# Fitting a nanobody to a DUF7344 domain

An isoleucine sits in a short loop of our target, a DUF7344 domain-containing protein from Haloarculaceae, offering a greasy side chain right next to a charged aspartate. Around it lie strands and arginine-rich helices. The binder is a 120-residue nanobody.

Target sequence: MTQIHSDTDGTLVGAVELTDSDRHRLLTDERRRIALDVLSDRPGPVHLDELATEVATRESDTAMADPSAVERAAIALHHNHLPRLAASDIVEYDPETRQVH

Starting nanobody: QVQLQESGGGLVQPGGSLRLSCTASESSGIIVIMGWYRQISGKERELVARINRVGGKTDYSDSVKGRFTITRDNTKNTVYLQMNSLKRGDTAVYYCNAVDLLGDDLDNIWGQGTQVTVSS

The two are predicted to dock like this:
Amino acid sequence: MTQIHSDTDGTLVGAVELTDSDRHRLLTDERRRIALDVLSDRPGPVHLDELATEVATRESDTAMADPSAVERAAIALHHNHLPRLAASDIVEYDPETRQVH
Amino acid sequence: QVQLQESGGGLVQPGGSLRLSCTASESSGIIVIMGWYRQISGKERELVARINRVGGKTDYSDSVKGRFTITRDNTKNTVYLQMNSLKRGDTAVYYCNAVDLLGDDLDNIWGQGTQVTVSS
């Protein structure tokens, strides 16, 4: 991503007021990073439901994510993140079995 | 910017062995693939072996299958290439490659290259 340098008022990036598009991109990148970390820690295939649960849990910084957060993560992983990672040969994803390798 | 530190090249007799290693510096993204390419004099750089961070999937060129083994130590951000049964045709400059994912961008990082010479 970008080398964001927020120096106009001497505060952190938040003081520069990110656009809605920039905020969405940053959140999407974090979810993808978490997913890769989870997958890298596992010795074998991981089912989408398990991956989504772990991703949502880490995003919420709680012991357990609520079901709607898990569902939203699963949708984003299934339709966006895993297909993109698979297209780049970073992971293998079978959308019918929903297994990630 | 991620930087790669390569080592292990040199001169070896046919039938001999060498072990290459490559360590990646800390990344603000995630290094998702590491591997080795080689450039035989007068030819284009070609894949030798690569290994995925997720699942440890490996790919080898046909010319090295059964003789070369790639492994990865995620705790050290290091990839190794064990080269056995070396042949004169394996003489080349070997380059470490890392694919760093930051946001939506894939960034290919290359090492400086290390010479492997197989000669009597």

Every structure and binding effect here is computed, not measured. Residues are numbered sequentially along each chain, without an antibody numbering scheme. Each variant is built on and compared with the working design, the best so far.

## 1. Ser28Arg/Asn52Arg/Leu101Met

The binder's Ser28 (CDR1) makes a backbone hydrogen bond to target Arg33. Asn52 (CDR2) hydrogen-bonds to the backbone of target Asp89 and Ile90, and Leu101 (CDR3) rests on target Arg32. Is binding worse or better with these edits?

Prediction: Better. Arg28 keeps the backbone bond, Arg52 lies against target Ile90 and Val91, and Met101 reaches Leu36 and Leu85 as well as Arg32. Longer side chains probably cover more hydrophobic surface, though no single edit can claim the gain. This becomes the working design.

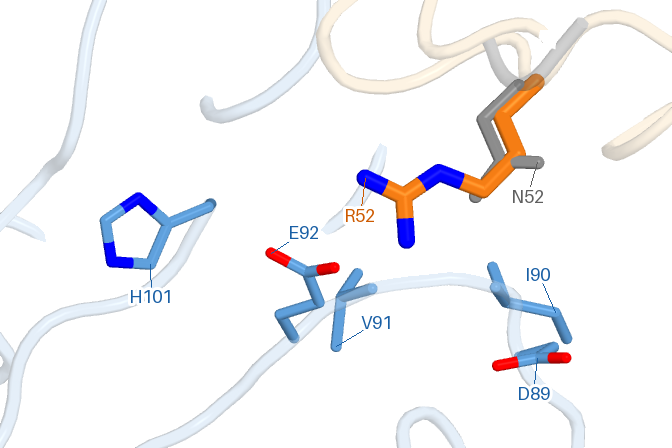
Asn52Arg near target Asp89, Ile90, Val91 and Glu92, with the old side chain gray, the new one orange and target residues blue. These views use one predicted model apiece and draw its polar contacts as dashes; the description keeps to bonds found in a majority of the models.

## 2. Gly29Ile/Arg53Lys/Asp104Leu

Gly29 (CDR1) bonds through its backbone to target Arg33, Arg53 (CDR2) hydrogen-bonds to target Ser40, and Asp104 (CDR3) forms salt bridges with target Arg32 and Arg84. After these edits, does the nanobody bind more or less avidly?

Prediction: Less avidly, it seems. Ile29 finds no lasting contact, and Leu104 leans on the arginines without balancing their charge. Lys53 gains a salt bridge to target Asp37, apparently too little compensation. The edits are dropped.

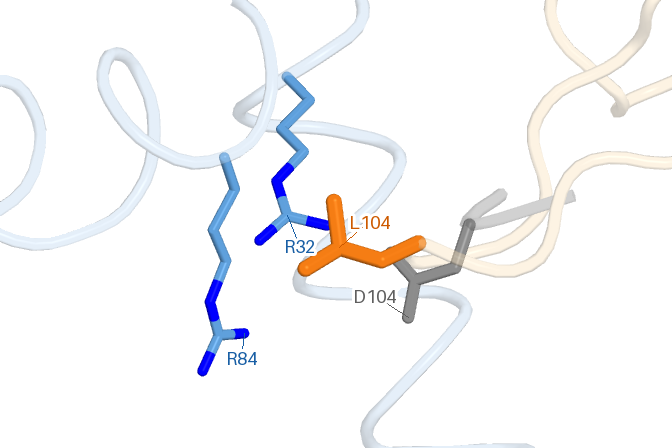
Asp104Leu beside target Arg32 and Arg84.

## 3. Gly29Asp/Ile30Pro/Arg52Trp/Val54Ser

In CDR1, Gly29 bonds to target Arg33 and Ile30 touches Arg33 and Leu36. In CDR2, Arg52 covers target Ile90 and Val91, while Val54 meets Leu39 and Val91. Is binding impaired by these edits?

Prediction: Yes, severely. No reliable pose emerges, so explanations are guesses: proline may distort CDR1, serine gives up hydrophobic contact, and tryptophan removes a positive charge near acidic residues. The working design stands.

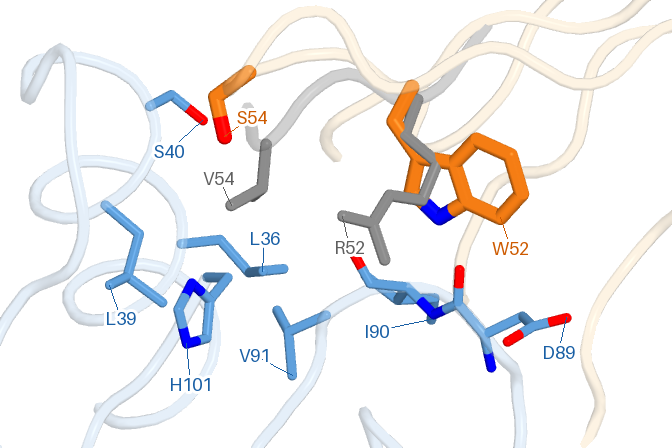
Arg52Trp/Val54Ser laid onto the earlier pose, near target Leu39, Asp89, Ile90 and Val91.

## 4. Met34Lys

Met34, in CDR1, has no consistent contact with the target. Is binding worse or better with lysine here?

Prediction: Neither; about the same. Lys34 hydrogen-bonds to the backbone of target Ser88, and the pose shifts. Binder Arg52 takes over a salt bridge to target Glu92 from Lys57, while the Gly29 bond to target Arg33 and the Asp104 bridge to target Arg32 disappear. Gains and losses seem to cancel, and Met34 stays.

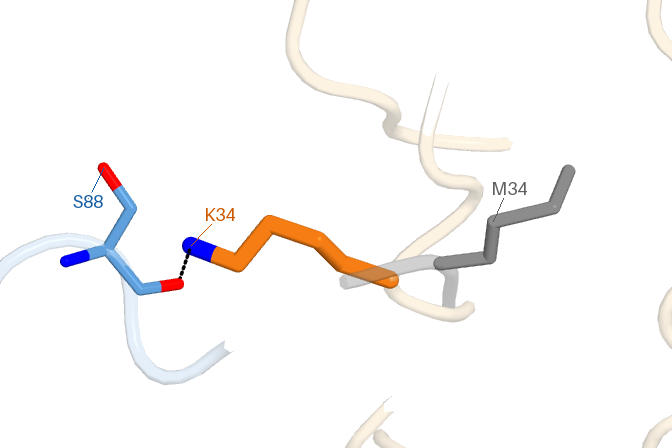
Met34Lys by target Ser88, with the old binder laid onto the new pose.

## 5. Leu102Ser

Leu102 sits in CDR3 without a steady hold on the target. After this edit, does the nanobody bind more or less avidly?

Prediction: Apparently neither. Ser102 makes no regular contact either, which probably explains why a small polar residue serves as well as a greasy one. The edit is set aside.

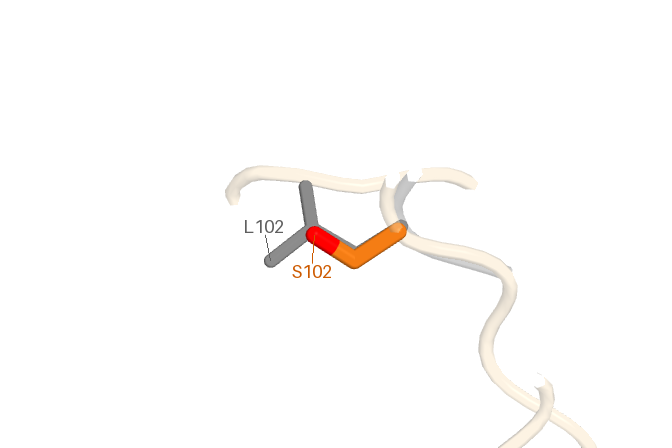
Leu102Ser, with no target residue close enough to draw.

## 6. Ile30Met/Arg52Gly/Lys57Met/Leu106Gly

Ile30 rests on target Arg33 and Leu36, and Arg52 on target Ile90 and Val91. Lys57 (CDR2) pairs with target Glu92, while Leu106 (CDR3) grazes target Ser88 and Ile90. Is binding impaired by these edits?

Prediction: Yes, heavily, and the complex cannot be placed with confidence. CDR2 loses positive charges near target Asp89 and Glu92, and the new glycines may loosen their loops. None of this is kept.

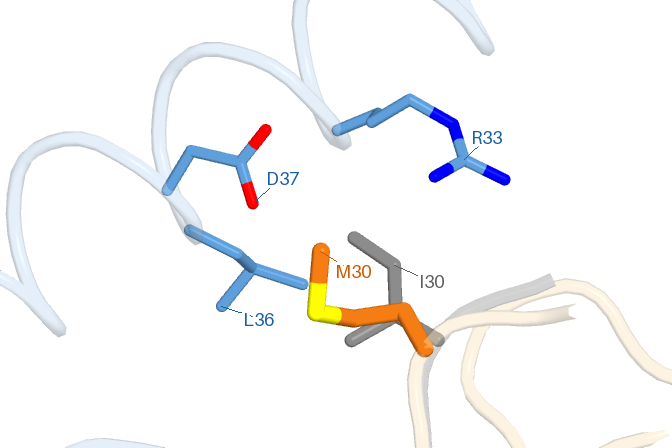
Ile30Met laid onto the earlier pose, near target Arg33, Leu36 and Asp37.

## 7. Arg28Gln/Arg50His/Arg52Ala/Leu106Ile

Arg28 bonds through its backbone to target Arg33, and Arg50 (CDR2) forms a salt bridge with target Asp89. Arg52 covers target Ile90 and Val91; Leu106 brushes Ser88 and Ile90. Is binding worse or better with these edits?

Prediction: Much worse, with no trustworthy pose. Histidine is mostly neutral and alanine is tiny, so CDR2 plausibly loses both charge pairing and reach. The working design is unchanged.

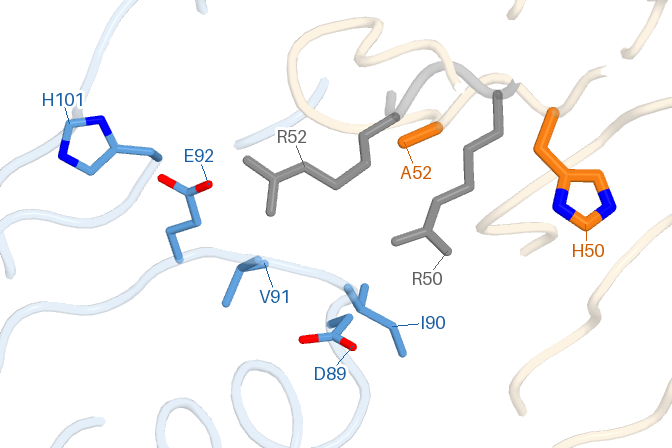
Arg50His/Arg52Ala near target Asp89, Ile90, Val91 and Glu92.

## 8. Leu106Glu

Leu106 only skims target Ser88 and Ile90. With glutamate here, does the nanobody bind more or less avidly?

Prediction: Apparently neither; binding looks unchanged. Glu106 hydrogen-bonds to target Ser88, while binder Met101 trades target Arg32 and Leu36 for Ile90. This looks like an even exchange, and Leu106 stays.

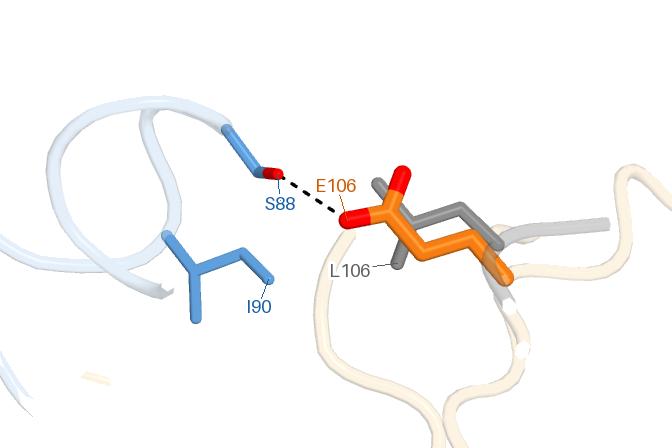
Leu106Glu beside target Ser88 and Ile90.

## 9. Arg50Asn/Arg52Lys/Arg53Lys/Leu106Ile

Arg50 pairs with target Asp89, Arg52 lies on target Ile90 and Val91, and Arg53 hydrogen-bonds to target Ser40. Leu106 lightly meets target Ser88 and Ile90. Is binding impaired by these edits?

Prediction: Yes, greatly. Asn50 loses contact, and Lys52 turns to target Asp89, leaving Ile90 and Val91. Lys53 touches Ser40 without the hydrogen bond, and Ile106 remains peripheral. Lysine keeps arginine's charge but lacks its flat, hydrogen-bonding tip, which may matter here, as may losing Arg50. The variant is discarded.

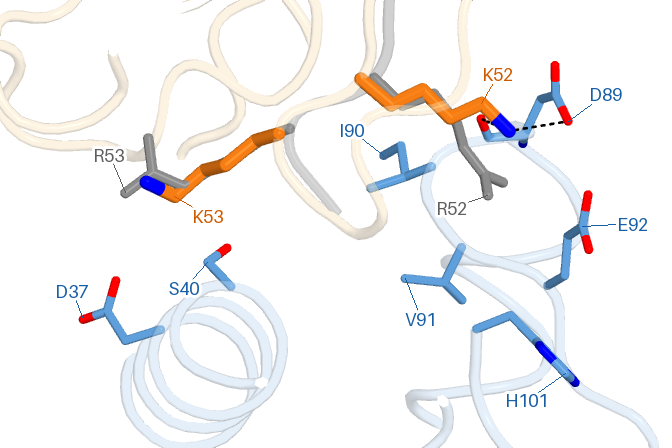
Arg52Lys/Arg53Lys near target Asp37, Ser40, Asp89 and Ile90.

## 10. Arg28Tyr/Ile30Met/Arg52Thr/Arg53Ile

Arg28 and Ile30 meet the target helix around Arg33. Arg52 touches target Ile90 and Val91, and Arg53 bonds to target Ser40. Is binding worse or better with these edits?

Prediction: Far worse, and no dependable pose is found. Threonine probably lacks Arg52's reach, and an isoleucine side chain cannot hydrogen-bond to Ser40. We keep the working design.

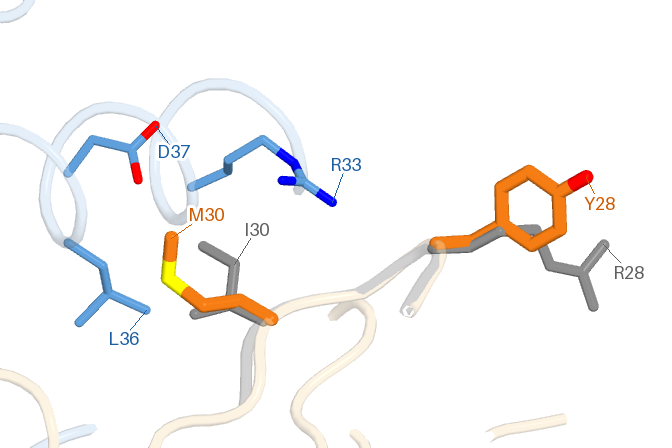
Arg28Tyr/Ile30Met laid onto the earlier pose, near target Arg33, Leu36 and Asp37.

## 11. Ile30Glu/Val32Phe/Asp104Gln

Ile30 sits against target Arg33 and Leu36, Val32 (CDR1) against target Ile90, and Asp104 bridges target Arg32 and Arg84. After these edits, does the nanobody bind more or less avidly?

Prediction: Much less avidly, it seems, with the pose unresolved. Glutamate puts charge beside a leucine, phenylalanine may crowd Ile90, and glutamine cannot form salt bridges. Any of these could contribute, and none is kept.

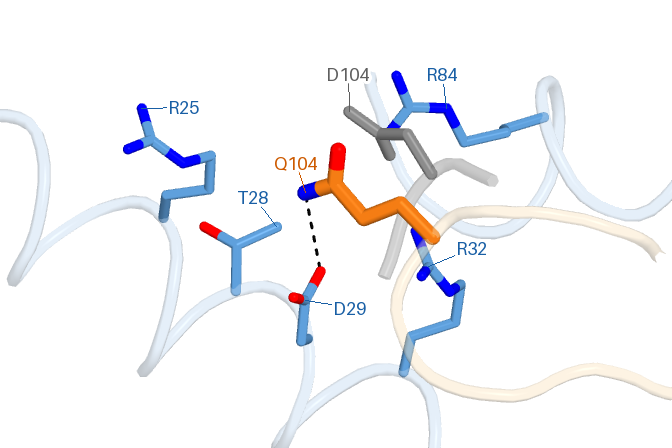
Asp104Gln near target Asp29, Arg32 and Arg84.

## 12. Met34Lys/Leu102Ser/Leu106Glu/Asp107Tyr

Met34, Leu102 and Asp107 (CDR3) have no stable target contacts, and Leu106 grazes target Ser88 and Ile90. Is binding impaired by these edits?

Prediction: Not at all; it's enhanced. Lys34 bonds to the backbone of target Ser88, Glu106 forms a salt bridge with target Arg84, Ser102 brushes target Asp29 and Arg32, and Tyr107 makes no steady contact. The pose shifts: binder Ile30 leaves target Leu36 for Asp29 and Arg32, and CDR1 loses its backbone bonds to Arg33.

The first three edits were each neutral alone. They may cooperate, or Tyr107 may help indirectly. This becomes the working design.

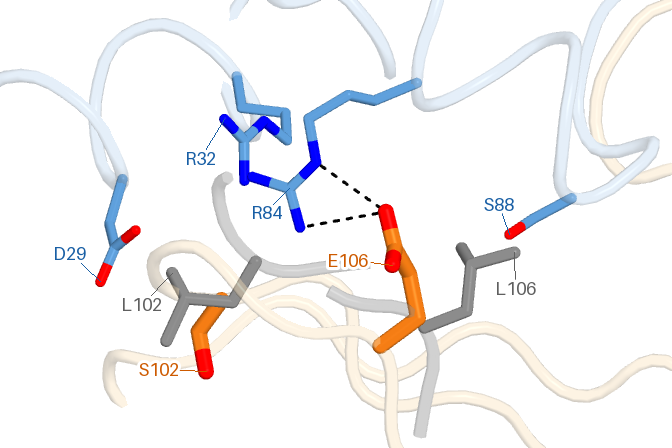
Leu102Ser/Leu106Glu near target Asp29, Arg32, Arg84 and Ser88, with the old binder laid onto the new pose.

## 13. Ile30Met/Lys34Arg/Arg52Trp/Ser102Phe

Ile30 touches target Asp29, Arg32 and Arg33, and Ser102 skims the first two. Lys34 bonds to target Ser88. Arg52 now bridges target Asp89 and Glu92 while covering Ile90 and Val91. Is binding worse or better with these edits?

Prediction: Much worse. Arg34 keeps the Ser88 bond, and Phe102 meets target Asp29 as Met30 leaves it. Trp52 covers the same stretch as arginine but cannot pair with its acids, a likely cost even though binder Lys57 regains Glu92. Binder Arg53 also loses a bridge to target Asp37. The edits are dropped.

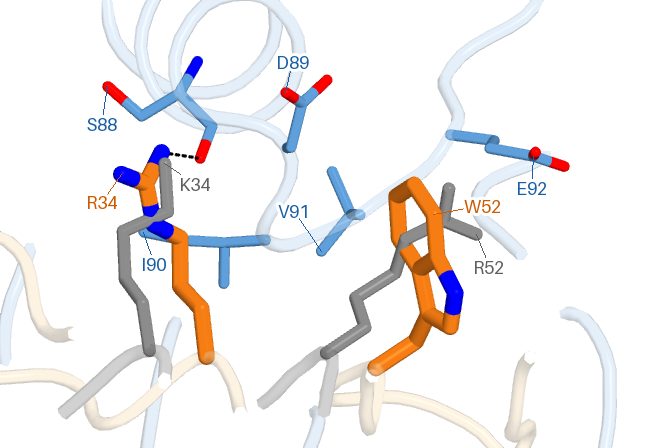
Lys34Arg/Arg52Trp near target Ser88, Asp89, Ile90 and Glu92.

## 14. Val54Ile

Val54 nestles against target Leu39, Val91 and His101, and its backbone bonds to that of Ile90. With isoleucine here, does the nanobody bind more or less avidly?

Prediction: Apparently neither. Ile54 keeps the backbone bond and adds target Leu36 and Ser40, but leaves His101. Binder Arg28 regains its bond to target Arg33. The patch seems to accept either branched side chain, and Val54 stays.

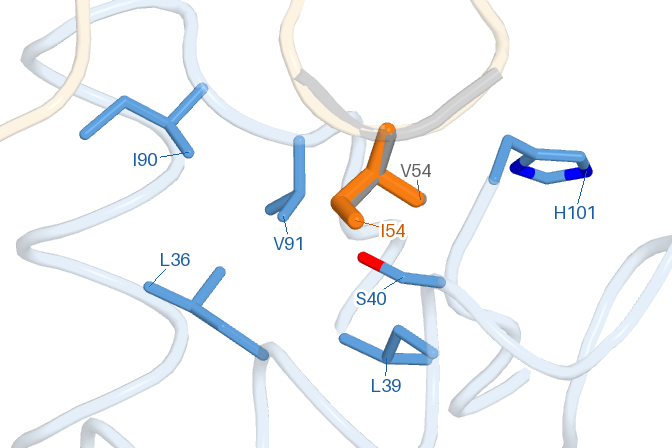
Val54Ile among target Leu36, Leu39, Ser40, Val91 and His101.

## 15. Ile30Tyr/Ser102Thr/Asp104Thr

Ile30 lies on target Asp29, Arg32 and Arg33, Ser102 brushes Asp29 and Arg32, and Asp104 makes a backbone hydrogen bond to target Arg84. Is binding impaired by these edits?

Prediction: Yes, severely. Tyr30 retains only Arg33, Thr102 loses touch, and Thr104 makes just glancing contact. Binder Met101 also lets go of target Arg32, Arg84 and Ser88. A bulky ring and a missing negative charge may together unseat the loops. The working design stands.

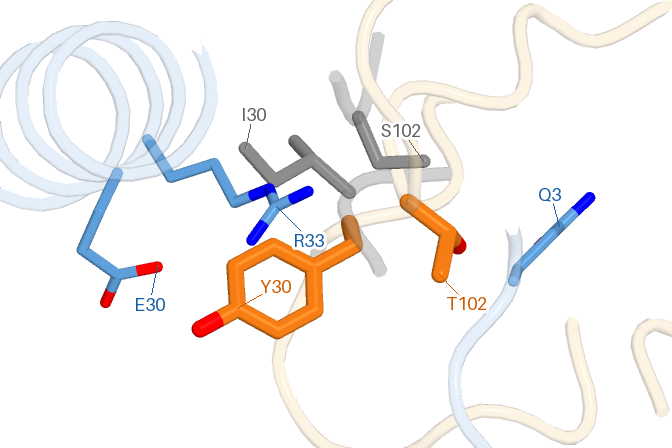
Ile30Tyr/Ser102Thr near target Gln3, Glu30 and Arg33, with the old binder laid onto the new pose.

## 16. Asp100Leu

Asp100, in CDR3, has no persistent target contact. Is binding worse or better with leucine here?

Prediction: Better, though Leu100 has no steady contact either. Binder Gly29 regains its bond to target Arg33, while Met101 swaps a backbone bond to target Arg32 for packing and leaves Ser88 and Ile90. These contacts don't clearly explain the gain; leucine may influence the loop's shape. The edit is kept.

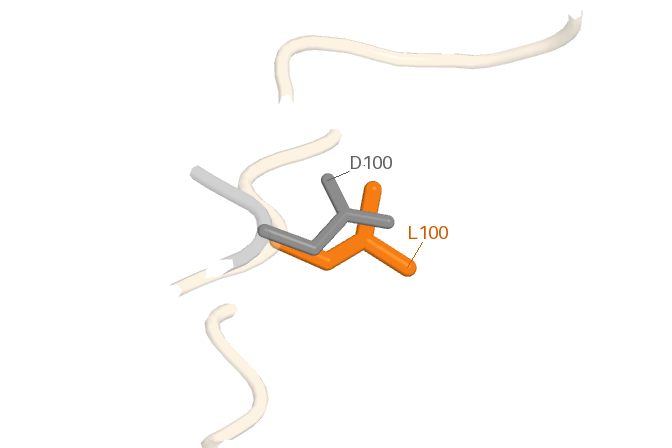
Asp100Leu, with no target residue close enough to draw.

## What this target wants

Variant 16 is the best overall, with a confidently modelled interface and far better predicted binding than the start. It carries Ser28Arg/Met34Lys/Asn52Arg/Asp100Leu/Leu101Met/Leu102Ser/Leu106Glu/Asp107Tyr.

Final nanobody: QVQLQESGGGLVQPGGSLRLSCTASESRGIIVIKGWYRQISGKERELVARIRRVGGKTDYSDSVKGRFTITRDNTKNTVYLQMNSLKRGDTAVYYCNAVLMSGDDEYNIWGQGTQVTVSS

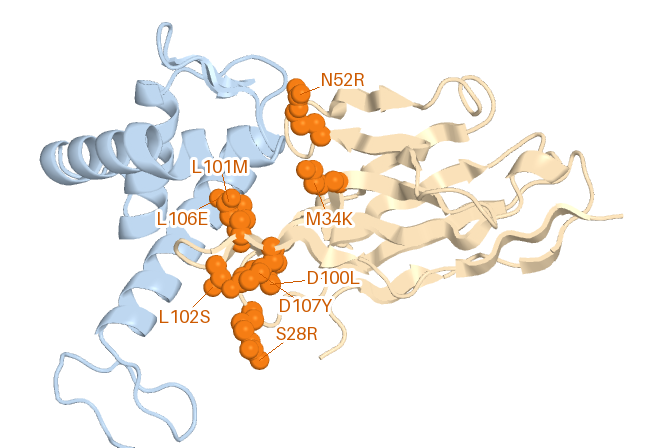
The final complex, target pale blue and binder pale orange, with side chains that differ from the start as orange spheres.

In CDR2, the predictions favor long, positive side chains. Arg52 covers target Ile90 and Val91 while pairing with Asp89 and Glu92, and Arg53 engages target Asp37 and Ser40. Beside them, valine or isoleucine at 54 suits target Leu39 and Val91.

In CDR3, they favor acids at 104 and 106 facing target Arg84, with flexible Met101 against target Arg32, Arg84 and Leu85. Gly103 bonds through its backbone to target Asp29 and Arg32, and leucine beats aspartate at 100 despite lying off the interface.

In CDR1, they favor Gly29 and Ile30 against the target's Arg33 helix, and Lys34 reaching the backbone of target Ser88. Compact Val32, together with CDR3's Val99, meets target Ile90.

The changes to avoid are replacing the binder's Arg52 or Ile30, or removing the charge at 104. Every variant that did so is predicted to bind worse, although each also carried other edits.